Target, a PilZ domain-containing protein: MSTPYPNLKPVLVELRLDEVDSRGGAVAEMIASTARPMALSISPELMWYGFVLNDRGITRITPGTRAHCTISFINHDGAKEVFPCGRVAAFGDGSSTKGLIRIIRFD

Starting antibody Fv (heavy chain H: and light chain L:, each numbered sequentially): VH: EVQLVQSGAEVKKPGSSVKVSCKASGGTFSKSAISWVRQAPGQGLEWMGVIDLLFRVLNYAQKFQGRVTITADESTSTAYMELSSLRSEDTAVYYCARGLGDSPDPFYWGQGTLVTVSS VL: NFMLTQPHSVSESPGKTVTISCTRSSGSIRNSLVQWYQQRPGSAPTTVIYEEDKRASGVPDRFSGSIDSSSNSASLTISGLKTEDEADYYCQSFDYSNYATVFGGGTKLTVL

Backbone model:
């Protein structure tokens, strides 16, 4: 009944995983156990915040689909300061973007 | 400041169609979600559907599936709702609503458009 | 595919406090944010509470919103009631699974 990363604080989100990344490359399936995506903050400064899929109902996300699920930021407190609830950010690998993340609720 | 201005009241005959416009100003239209909500006399708010331009979702309430068409013209920042095969029970005030920023939750409301369906 | 249930009507005297409930039928109330709208007769709805507990611009601080996970509900509380608060009030939450807006049935507030 525990989440995959029970020691990390949960964040409820909506993810949209695109089929094509910002450089025109095909987007790979996100595998929950191995994916290490990063959300992009543009304010107050440009910075990437690493997160993991942390939802017991999610093992993978297919390109071109949406997921309403729980994630966890590696730096929860830092992310909470820069990603306001109800707002959308890009996410990707730290250099290119492959989708959008809407922050619904920090817990 | 976001503002939503809707087209004027309409009187329609049963079996016809109506198309209501909702012109948005302020904010970034292409990153917004526009919902259509109606209210029959003395009744509550009834959601009809949404167009989410950022997440690229178009969805309709089951009740209106097949009769409602929601569109948007990004070049004019205008959303439209068309309801076909009108009946007397479609007499209502029709509202458009836009989320705060990119939220799909209604936040800014249009003034409403009265559509009266009578013979 | 959930419903939000509100009392049909509530009433209270000027200067008193009223709470309007909004109970979610399935899934957690925490699965999305709750918003509240005020509608006076003949007027469009206006947003009074967004993102569960934030007041829209111009809304007096006597209006507040909250949720309670144990009862699976949200509440709108209006303290220091004024006759101008007499209106219909709707709660709303979003269904991300069906990408649909869900409204409560509405509550008529009478200030006596």
């Amino acid at each position: 009944m525990s989440t995959p990363y029970p020691n990390l604080k949960p964040v409820l989100v909506e993810l949209r995983l695109d089929e094509v990344d910002s450089r025109g490359g095909a987007v790979a399936e996100m595998i929950a156990s191995t994916a290490r995506p990063m959300a992009l903050s543009i304010s107050p400064e440009l910075m990437w915040y690493g997160f993991v899929l942390n939802d017991r109902g999610i093992t993978r996300i297919t390109p071109g689909t949406r997921a309403h699920c729980t994630i966890s930021f590696i730096n929860h407190d830092g992310a909470k300061e820069v990603f306001p609830c109800g707002r959308v950010a890009a996410f990707g690998d730290g250099s290119s973007t492959k989708g959008l993340i809407r922050i619904i609720r920090f817990d | 400041e976001v503002q939503l201005v809707q087209s004027g009241a309409e009187v329609k005959k049963p079996g016809s169609s109506v198309k209501v416009s909702c012109k948005a100003s302020g904010g970034t239209f292409s990153k917004s979600a526009i919902s259509w909500v109606r209210q029959a006399p003395g009744q509550g708010l009834e959601w009809m559907g949404v167009i989410d331009l950022l997440f690229r979702v178009l969805n309709y309430a089951q009740k209106f599936q097949g009769r409602v068409t929601i569109t948007a013209d990004e070049s004019t920042s205008t959303a439209y709702m068309e309801l076909s095969s009108l009946r007397s029970e479609d007499t209502a005030v029709y509202y458009c609503a836009r989320g705060l920023g990119d939220s799909p939750d209604p936040f800014y409301w249009g003034q409403g458009t009265l559509v009266t369906v009578s013979s | 595919n959930f419903m939000l249930t509100q009392p049909h009507s509530v009433s209270e005297s000027p200067g008193k406090t009223v709470t309007i409930s909004c109970t979610r039928s399935s899934g957690s109330i925490r699965n999305s944010l709750v918003q509240w709208y005020q509608q006076r007769p003949g007027s469009a709805p206006t947003t009074v509470i967004y993102e569960e507990d934030k007041r829209a611009s111009g809304v007096p601080d006597r209006f507040s919103g909250s949720i309670d996970s144990s009862s699976n509900s949200a509440s709108l509380t209006i303290s220091g009631l004024k006759t101008e608060d007499e209106a219909d009030y709707y709660c709303q939450s979003f269904d991300y699974s069906n990408y649909a807006t869900v409204f409560g049935g509405g509550t008529k507030l009478t200030v006596l």

Every structure and binding outcome here came from computational prediction, not measurement.

## Step 1: L:R30L

In CDR-L1, L:Arg30 formed a salt bridge with target Asp107 and lay against target Arg105, with a backbone hydrogen bond to it. After L:R30L, the binder was predicted to bind more loosely, and the parent (the best design so far) was kept. The variant could not be placed reliably, perhaps because leucine lacked arginine's reach and polarity.

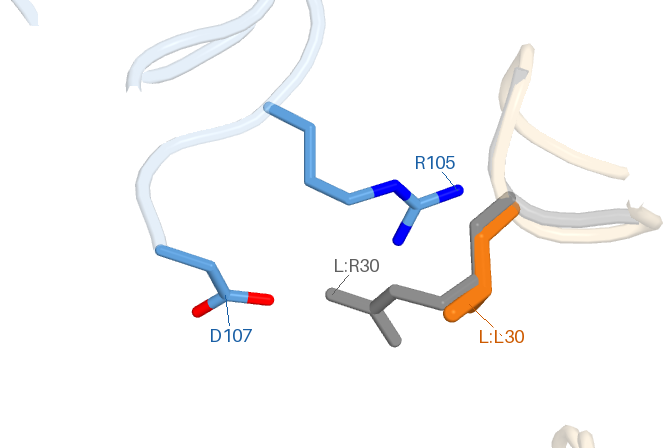
L:R30L beside target Arg105 and Asp107, with the old side chain gray, the new one orange and target residues blue. Dashes in these pictures mark polar contacts in a single prediction; the description keeps to bonds found in a majority of the models.

## Step 2: H:L54I

In CDR-H2, H:Leu54 touched target Val88 and Leu100 and made a backbone hydrogen bond to Arg16. With H:L54I in place, the parent was outperformed in predicted binding, and the mutation was kept. Isoleucine retained only the Val88 contact, while L:Tyr99 gained a hydrogen bond to target Arg102, so the benefit may have been indirect.

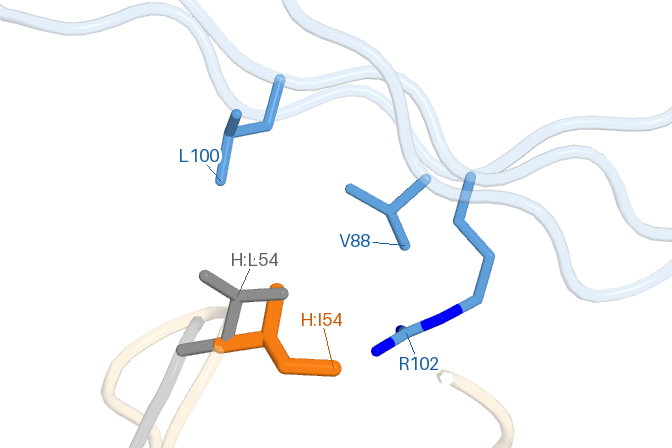
H:L54I beside target Val88, Leu100 and Arg102.

## Step 3: H:I54L and H:S103T

H:I54L reversed the previous mutation at target Val88, and H:S103T replaced a CDR-H3 serine that grazed target Gly86. Predicted affinity declined, and both were dropped. Leucine recovered its earlier contacts and threonine packed against Gly86. Given step 2, the returning leucine probably contributed, but threonine's effect was not isolated.

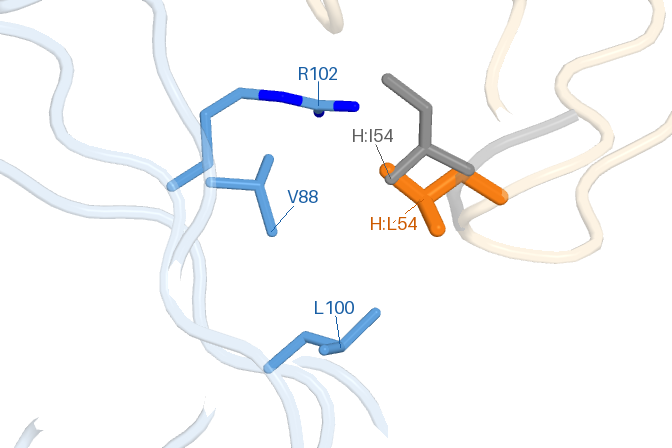
H:I54L beside target Val88, Leu100 and Arg102.

## Step 4: L:E51L

The binder was changed by L:E51L, at a CDR-L2 glutamate that brushed target Cys85. No net effect on predicted binding followed, and the parent stayed. Leucine made equally little contact, although H:Phe55 now reached target Arg66. The glutamate's charge appeared dispensable.

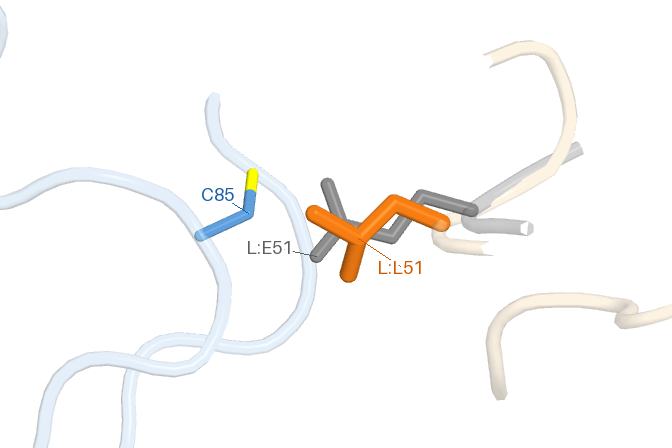
L:E51L beside target Cys85.

## Step 5: L:E51W and L:Y96N

L:E51W replaced the same glutamate, and L:Y96N a CDR-L3 tyrosine resting against target Glu14, His68 and Ile104. After both, the binder was expected to bind far more loosely, and neither was kept. No dependable pose emerged. Losing the tyrosine ring was a plausible cause, as was crowding by tryptophan.

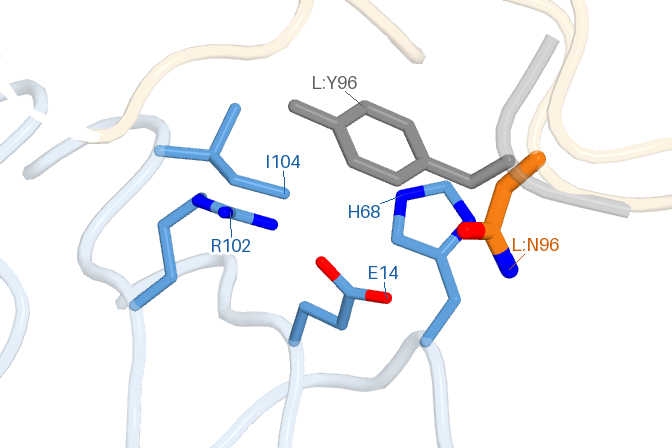
L:Y96N laid onto the parent's pose, near target Glu14, His68 and Ile104.

## Step 6: H:D102N and L:S32G

In CDR-H3, H:Asp102 touched target Val88, hydrogen-bonded to its backbone and made a backbone hydrogen bond to target Arg102. In CDR-L1, L:Ser32 made a backbone hydrogen bond to target Arg105. Against H:D102N with L:S32G, the parent remained by far the better predicted binder. Of these contacts, only the hydrogen bond to Val88 disappeared. That loss, a more flexible glycine loop, or both may have been responsible.

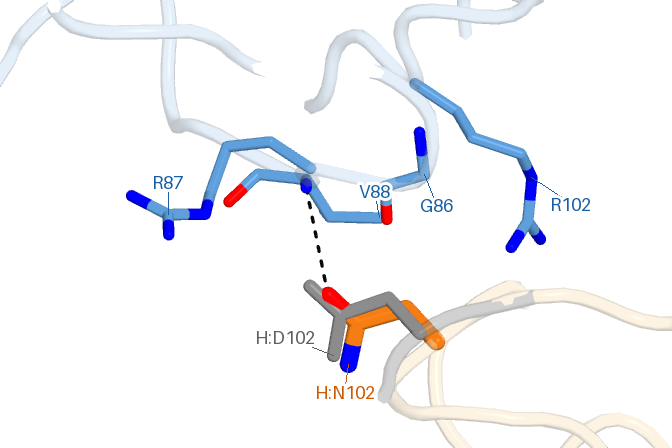
H:D102N beside target Gly86, Arg87, Val88 and Arg102.

## Step 7: L:R30Q and L:Y96H

L:R30Q replaced the arginine at target Arg105 and Asp107, and L:Y96H the tyrosine at target Glu14, His68 and Ile104. Predicted affinity fell steeply, and both were dropped. Glutamine kept only the backbone hydrogen bond. Histidine traded packing against Glu14 for a hydrogen bond, and L:Tyr99 also stopped packing there. The new bond apparently could not offset the lost packing and salt bridge.

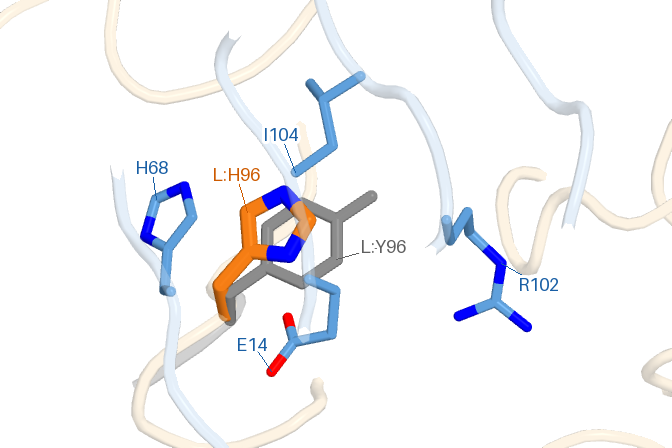
L:Y96H beside target Glu14, His68 and Ile104.

## Step 8: H:D102H and H:P104V

CDR-H3 was changed by H:D102H, at the aspartate bonded to target Val88 and Arg102, and H:P104V, at a proline lying against that arginine. Predicted binding was enhanced, and both were kept. Histidine preserved the aspartate's contacts, suggesting that negative charge was not essential. Valine only grazed Arg102, while L:Leu33 gained contact with target Ile104. Neither mutation could be credited alone.

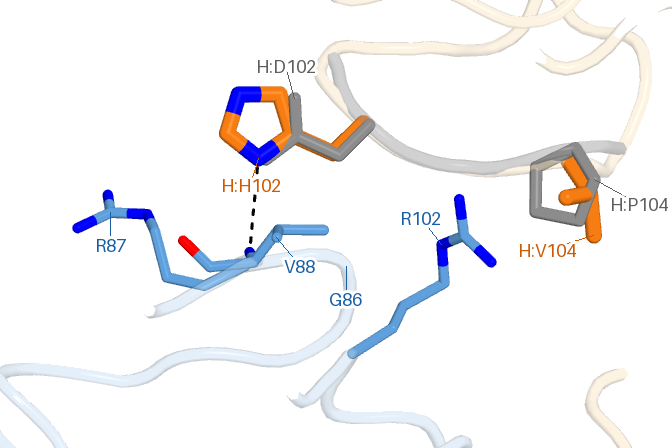
H:D102H and H:P104V beside target Gly86, Arg87, Val88 and Arg102.

## Step 9: H:V57Q and L:L33D

H:Val57 in CDR-H2 rested against target Arg66, and L:Leu33 in CDR-L1 against target Ile104. After H:V57Q and L:L33D, the binder was predicted to bind much more loosely, and the parent stayed. The pose was uncertain, possibly because both sites had exchanged nonpolar packing for polar groups that are costly to bury.

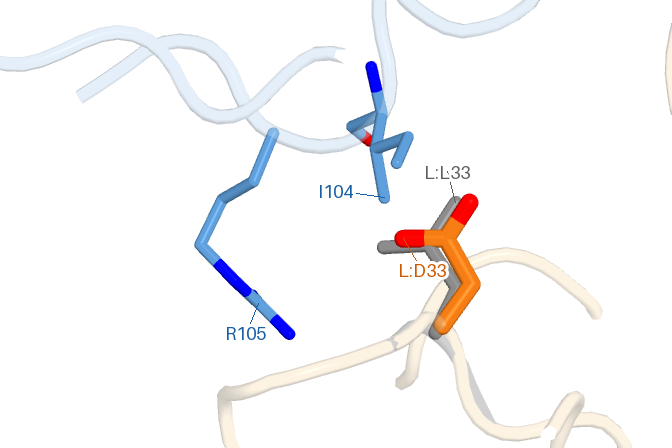
L:L33D laid onto the parent's pose, near target Ile104 and Arg105.

## Step 10: H:F55K

In CDR-H2, H:Phe55 nestled among target Glu14, Arg16, Val88, Leu100 and Arg102. Compared with H:F55K, the parent remained the better predicted binder. The variant docked differently, with lysine against target Ser43. The ring had probably anchored a patch whose hydrophobic residues and arginines suited a positive charge poorly.

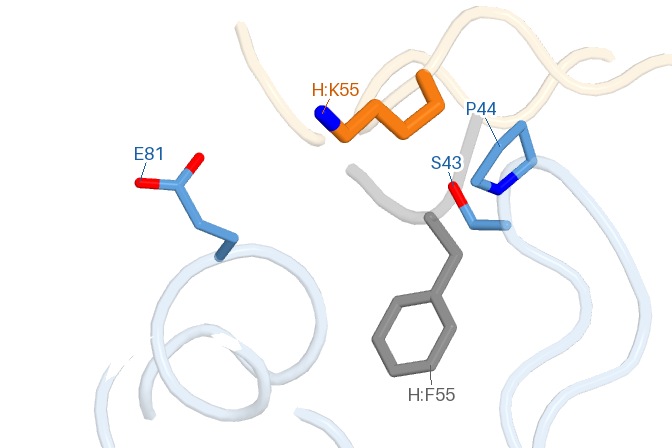
H:F55K with the parent laid onto the new pose, near target Ser43, Pro44 and Glu81.

## Step 11: H:A33V and H:H102E

H:A33V replaced a CDR-H1 alanine with no consistent contact, and H:H102E the histidine bonded to target Val88 and Arg102. Predicted affinity improved, and both were carried forward. Glutamate kept the histidine's contacts, H:Val33 brushed target Arg102, and H:Val104 now packed against it. Closer packing or an acid near the target's arginines could have explained the gain.

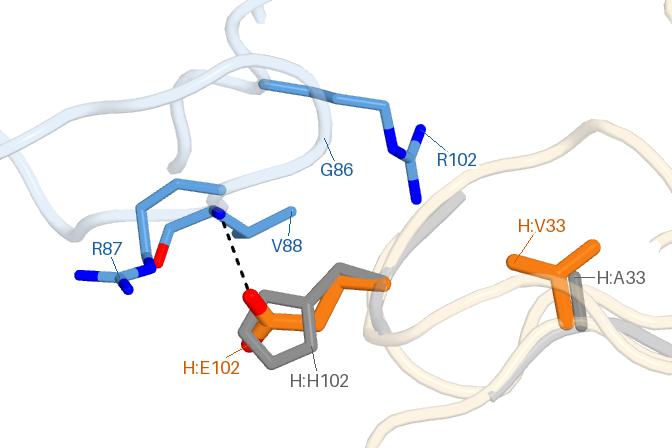
H:H102E and H:A33V beside target Arg87, Val88 and Arg102.

## Step 12: H:D52R and H:V104A

The binder was changed by H:D52R, at a CDR-H2 aspartate salt-bridged to target Arg102 and near Glu14, and H:V104A, at the valine touching that arginine. Severe impairment of predicted binding followed, and both were dropped. No reliable pose was found. Charge reversal probably repelled Arg102, and alanine offered it less surface.

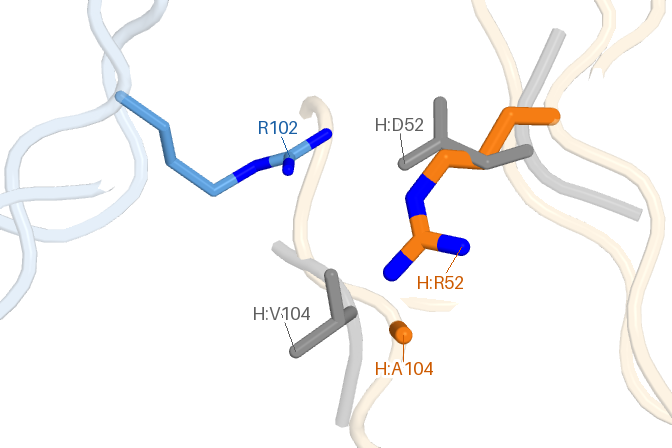
H:D52R and H:V104A laid onto the parent's pose, near target Arg102.

## Step 13: L:E52D

In CDR-L2, L:Glu52 formed a salt bridge with target Arg105. After L:E52D, the binder was expected to bind about as before, and the parent stayed. The bridge survived, and H:Glu102 gained a backbone-to-backbone hydrogen bond with target Gly86. Either acid seemed long enough.

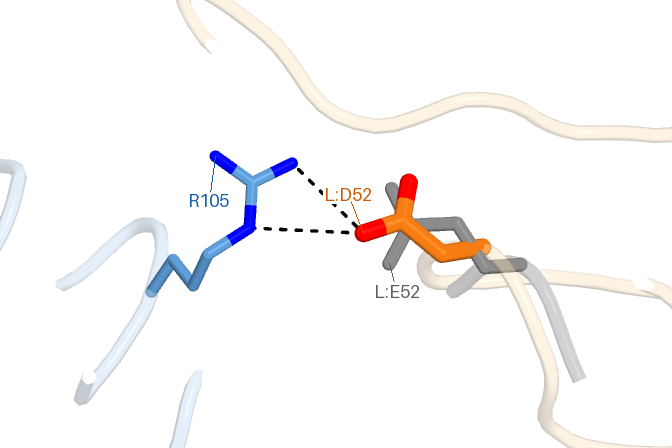
L:E52D beside target Arg105.

## Step 14: L:D53S

In CDR-L2, L:Asp53 had no lasting contact with the target. With L:D53S in place, the parent was surpassed in predicted binding, and the mutation was kept. Serine had no lasting contact either, so the contacts did not explain the gain.

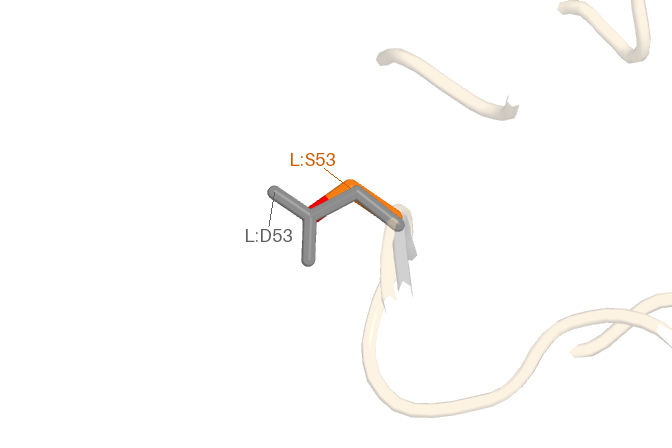
L:D53S, with no target residue close enough to draw.

## Step 15: L:N31W

L:N31W replaced a CDR-L1 asparagine that made a backbone hydrogen bond to target His68. Predicted affinity declined sharply, and the parent stayed. The pose shifted, tryptophan met target Arg56, and the heavy chain lost its hydrogen bond to target Val88 and its packing against Ile101. The large ring probably did not fit the original arrangement.

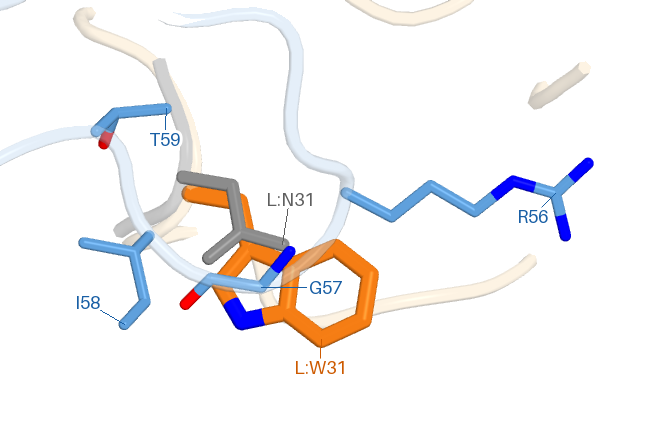
L:N31W with the parent laid onto the new pose, near target Arg56, Gly57, Ile58 and Thr59.

## Step 16: H:V57T and H:V104P

The binder was changed by H:V57T and H:V104P, at valines touching target Arg66 and Arg102, respectively. Predicted binding was impaired, and neither was kept. Proline still packed against Arg102, but threonine scarcely reached Arg66, and H:Phe55 lost target Ile101. Looser CDR-H2 packing was a possible cause, though neither mutation was isolated.

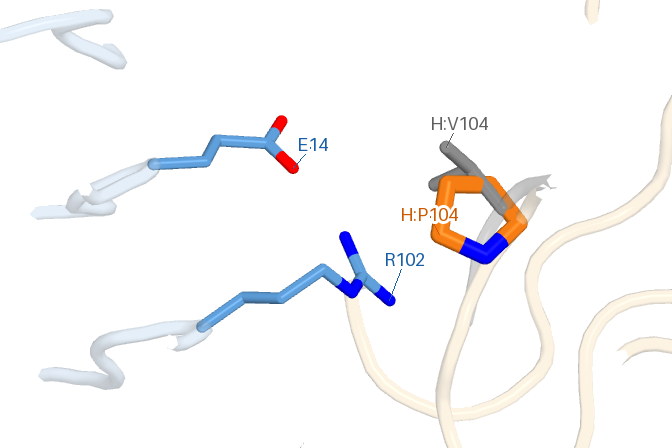
H:V104P beside target Glu14 and Arg102.

## Step 17: H:R56G

In CDR-H2, H:Arg56 made only glancing contact with target Arg16. After H:R56G, the binder was predicted to bind much as before, and the parent stayed. Glycine's contact was just as slight, suggesting that the arginine side chain contributed little overall.

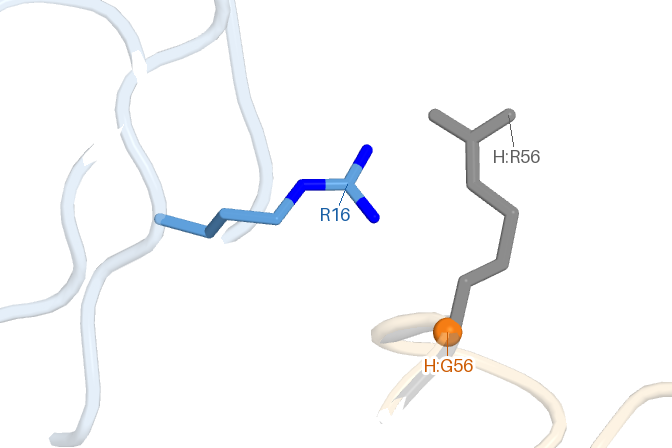
H:R56G beside target Arg16.

## Step 18: L:L33F

L:Leu33 lay against target Ile104 and Arg105. Set against L:L33F, the parent remained the better predicted binder. Phenylalanine kept Arg105 but exchanged Ile104 for target Cys85, and L:Ser32 lost its backbone hydrogen bond to Arg105. The bulkier ring may have displaced the loop.

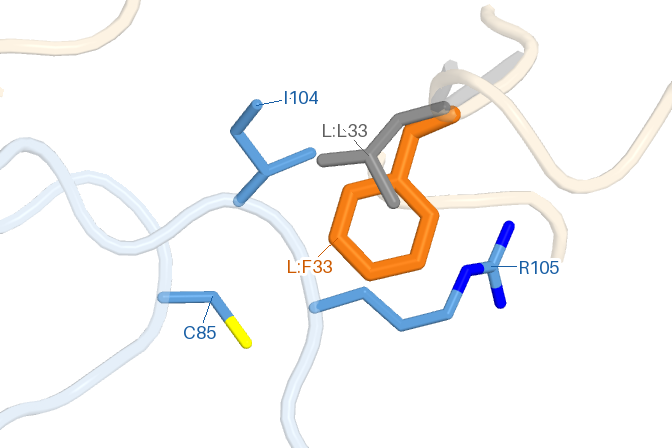
L:L33F beside target Cys85, Ile104 and Arg105.

## Final design

The best design came from step 14 and carried H:A33V, H:L54I, H:D102E, H:P104V and L:D53S. Its interface was confidently modelled, and its predicted binding was far better than that of the start.

Final sequence: VH: EVQLVQSGAEVKKPGSSVKVSCKASGGTFSKSVISWVRQAPGQGLEWMGVIDLIFRVLNYAQKFQGRVTITADESTSTAYMELSSLRSEDTAVYYCARGLGESVDPFYWGQGTLVTVSS VL: NFMLTQPHSVSESPGKTVTISCTRSSGSIRNSLVQWYQQRPGSAPTTVIYEESKRASGVPDRFSGSIDSSSNSASLTISGLKTEDEADYYCQSFDYSNYATVFGGGTKLTVL

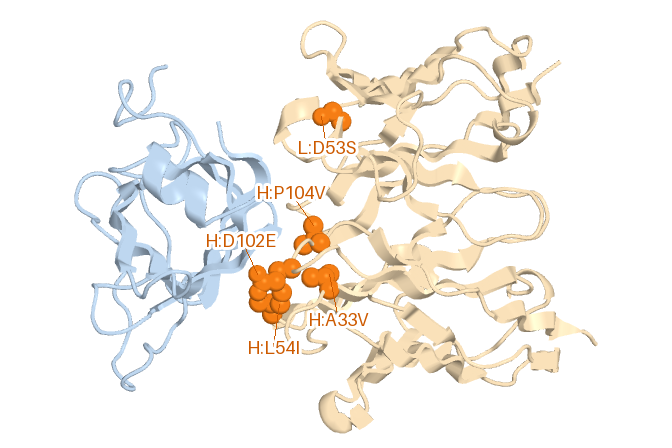
The final complex, with the target pale blue, the binder pale orange and side chains differing from the start as orange spheres.

## What the predictions favored

The predictions favored nonpolar packing across the target's strands, with acids facing its arginines. On the heavy chain, this meant aromatic H:Phe55 against target Val88, Leu100 and their neighbors, isoleucine over leucine at H:54, and compact H:Val57 and H:Val104 against target Arg66 and Arg102. H:Asp52 paired with target Arg102. In the final design, H:Glu102 paired with target Arg87 and hydrogen-bonded to the Val88 backbone, a bond that histidine also supplied.

On the light chain, the predictions favored an acid at L:52 for target Arg105, leucine at L:33 for target Ile104, and L:Tyr96 and L:Tyr99 around target Glu14. L:Arg30, L:Asn31 and L:Ser32 provided backbone hydrogen bonds to target Arg105 and His68. Serine was preferred at L:53 without an evident reason, while L:51 tolerated leucine and H:56 glycine.

The clearest changes to avoid were large rings at L:31 or L:33, lysine at H:55 and leucine at L:30. Charge reversal at H:52, smaller residues at L:96, polar residues at H:57 or L:33, and H:D102N with L:S32G were also disfavored, though only in paired mutations.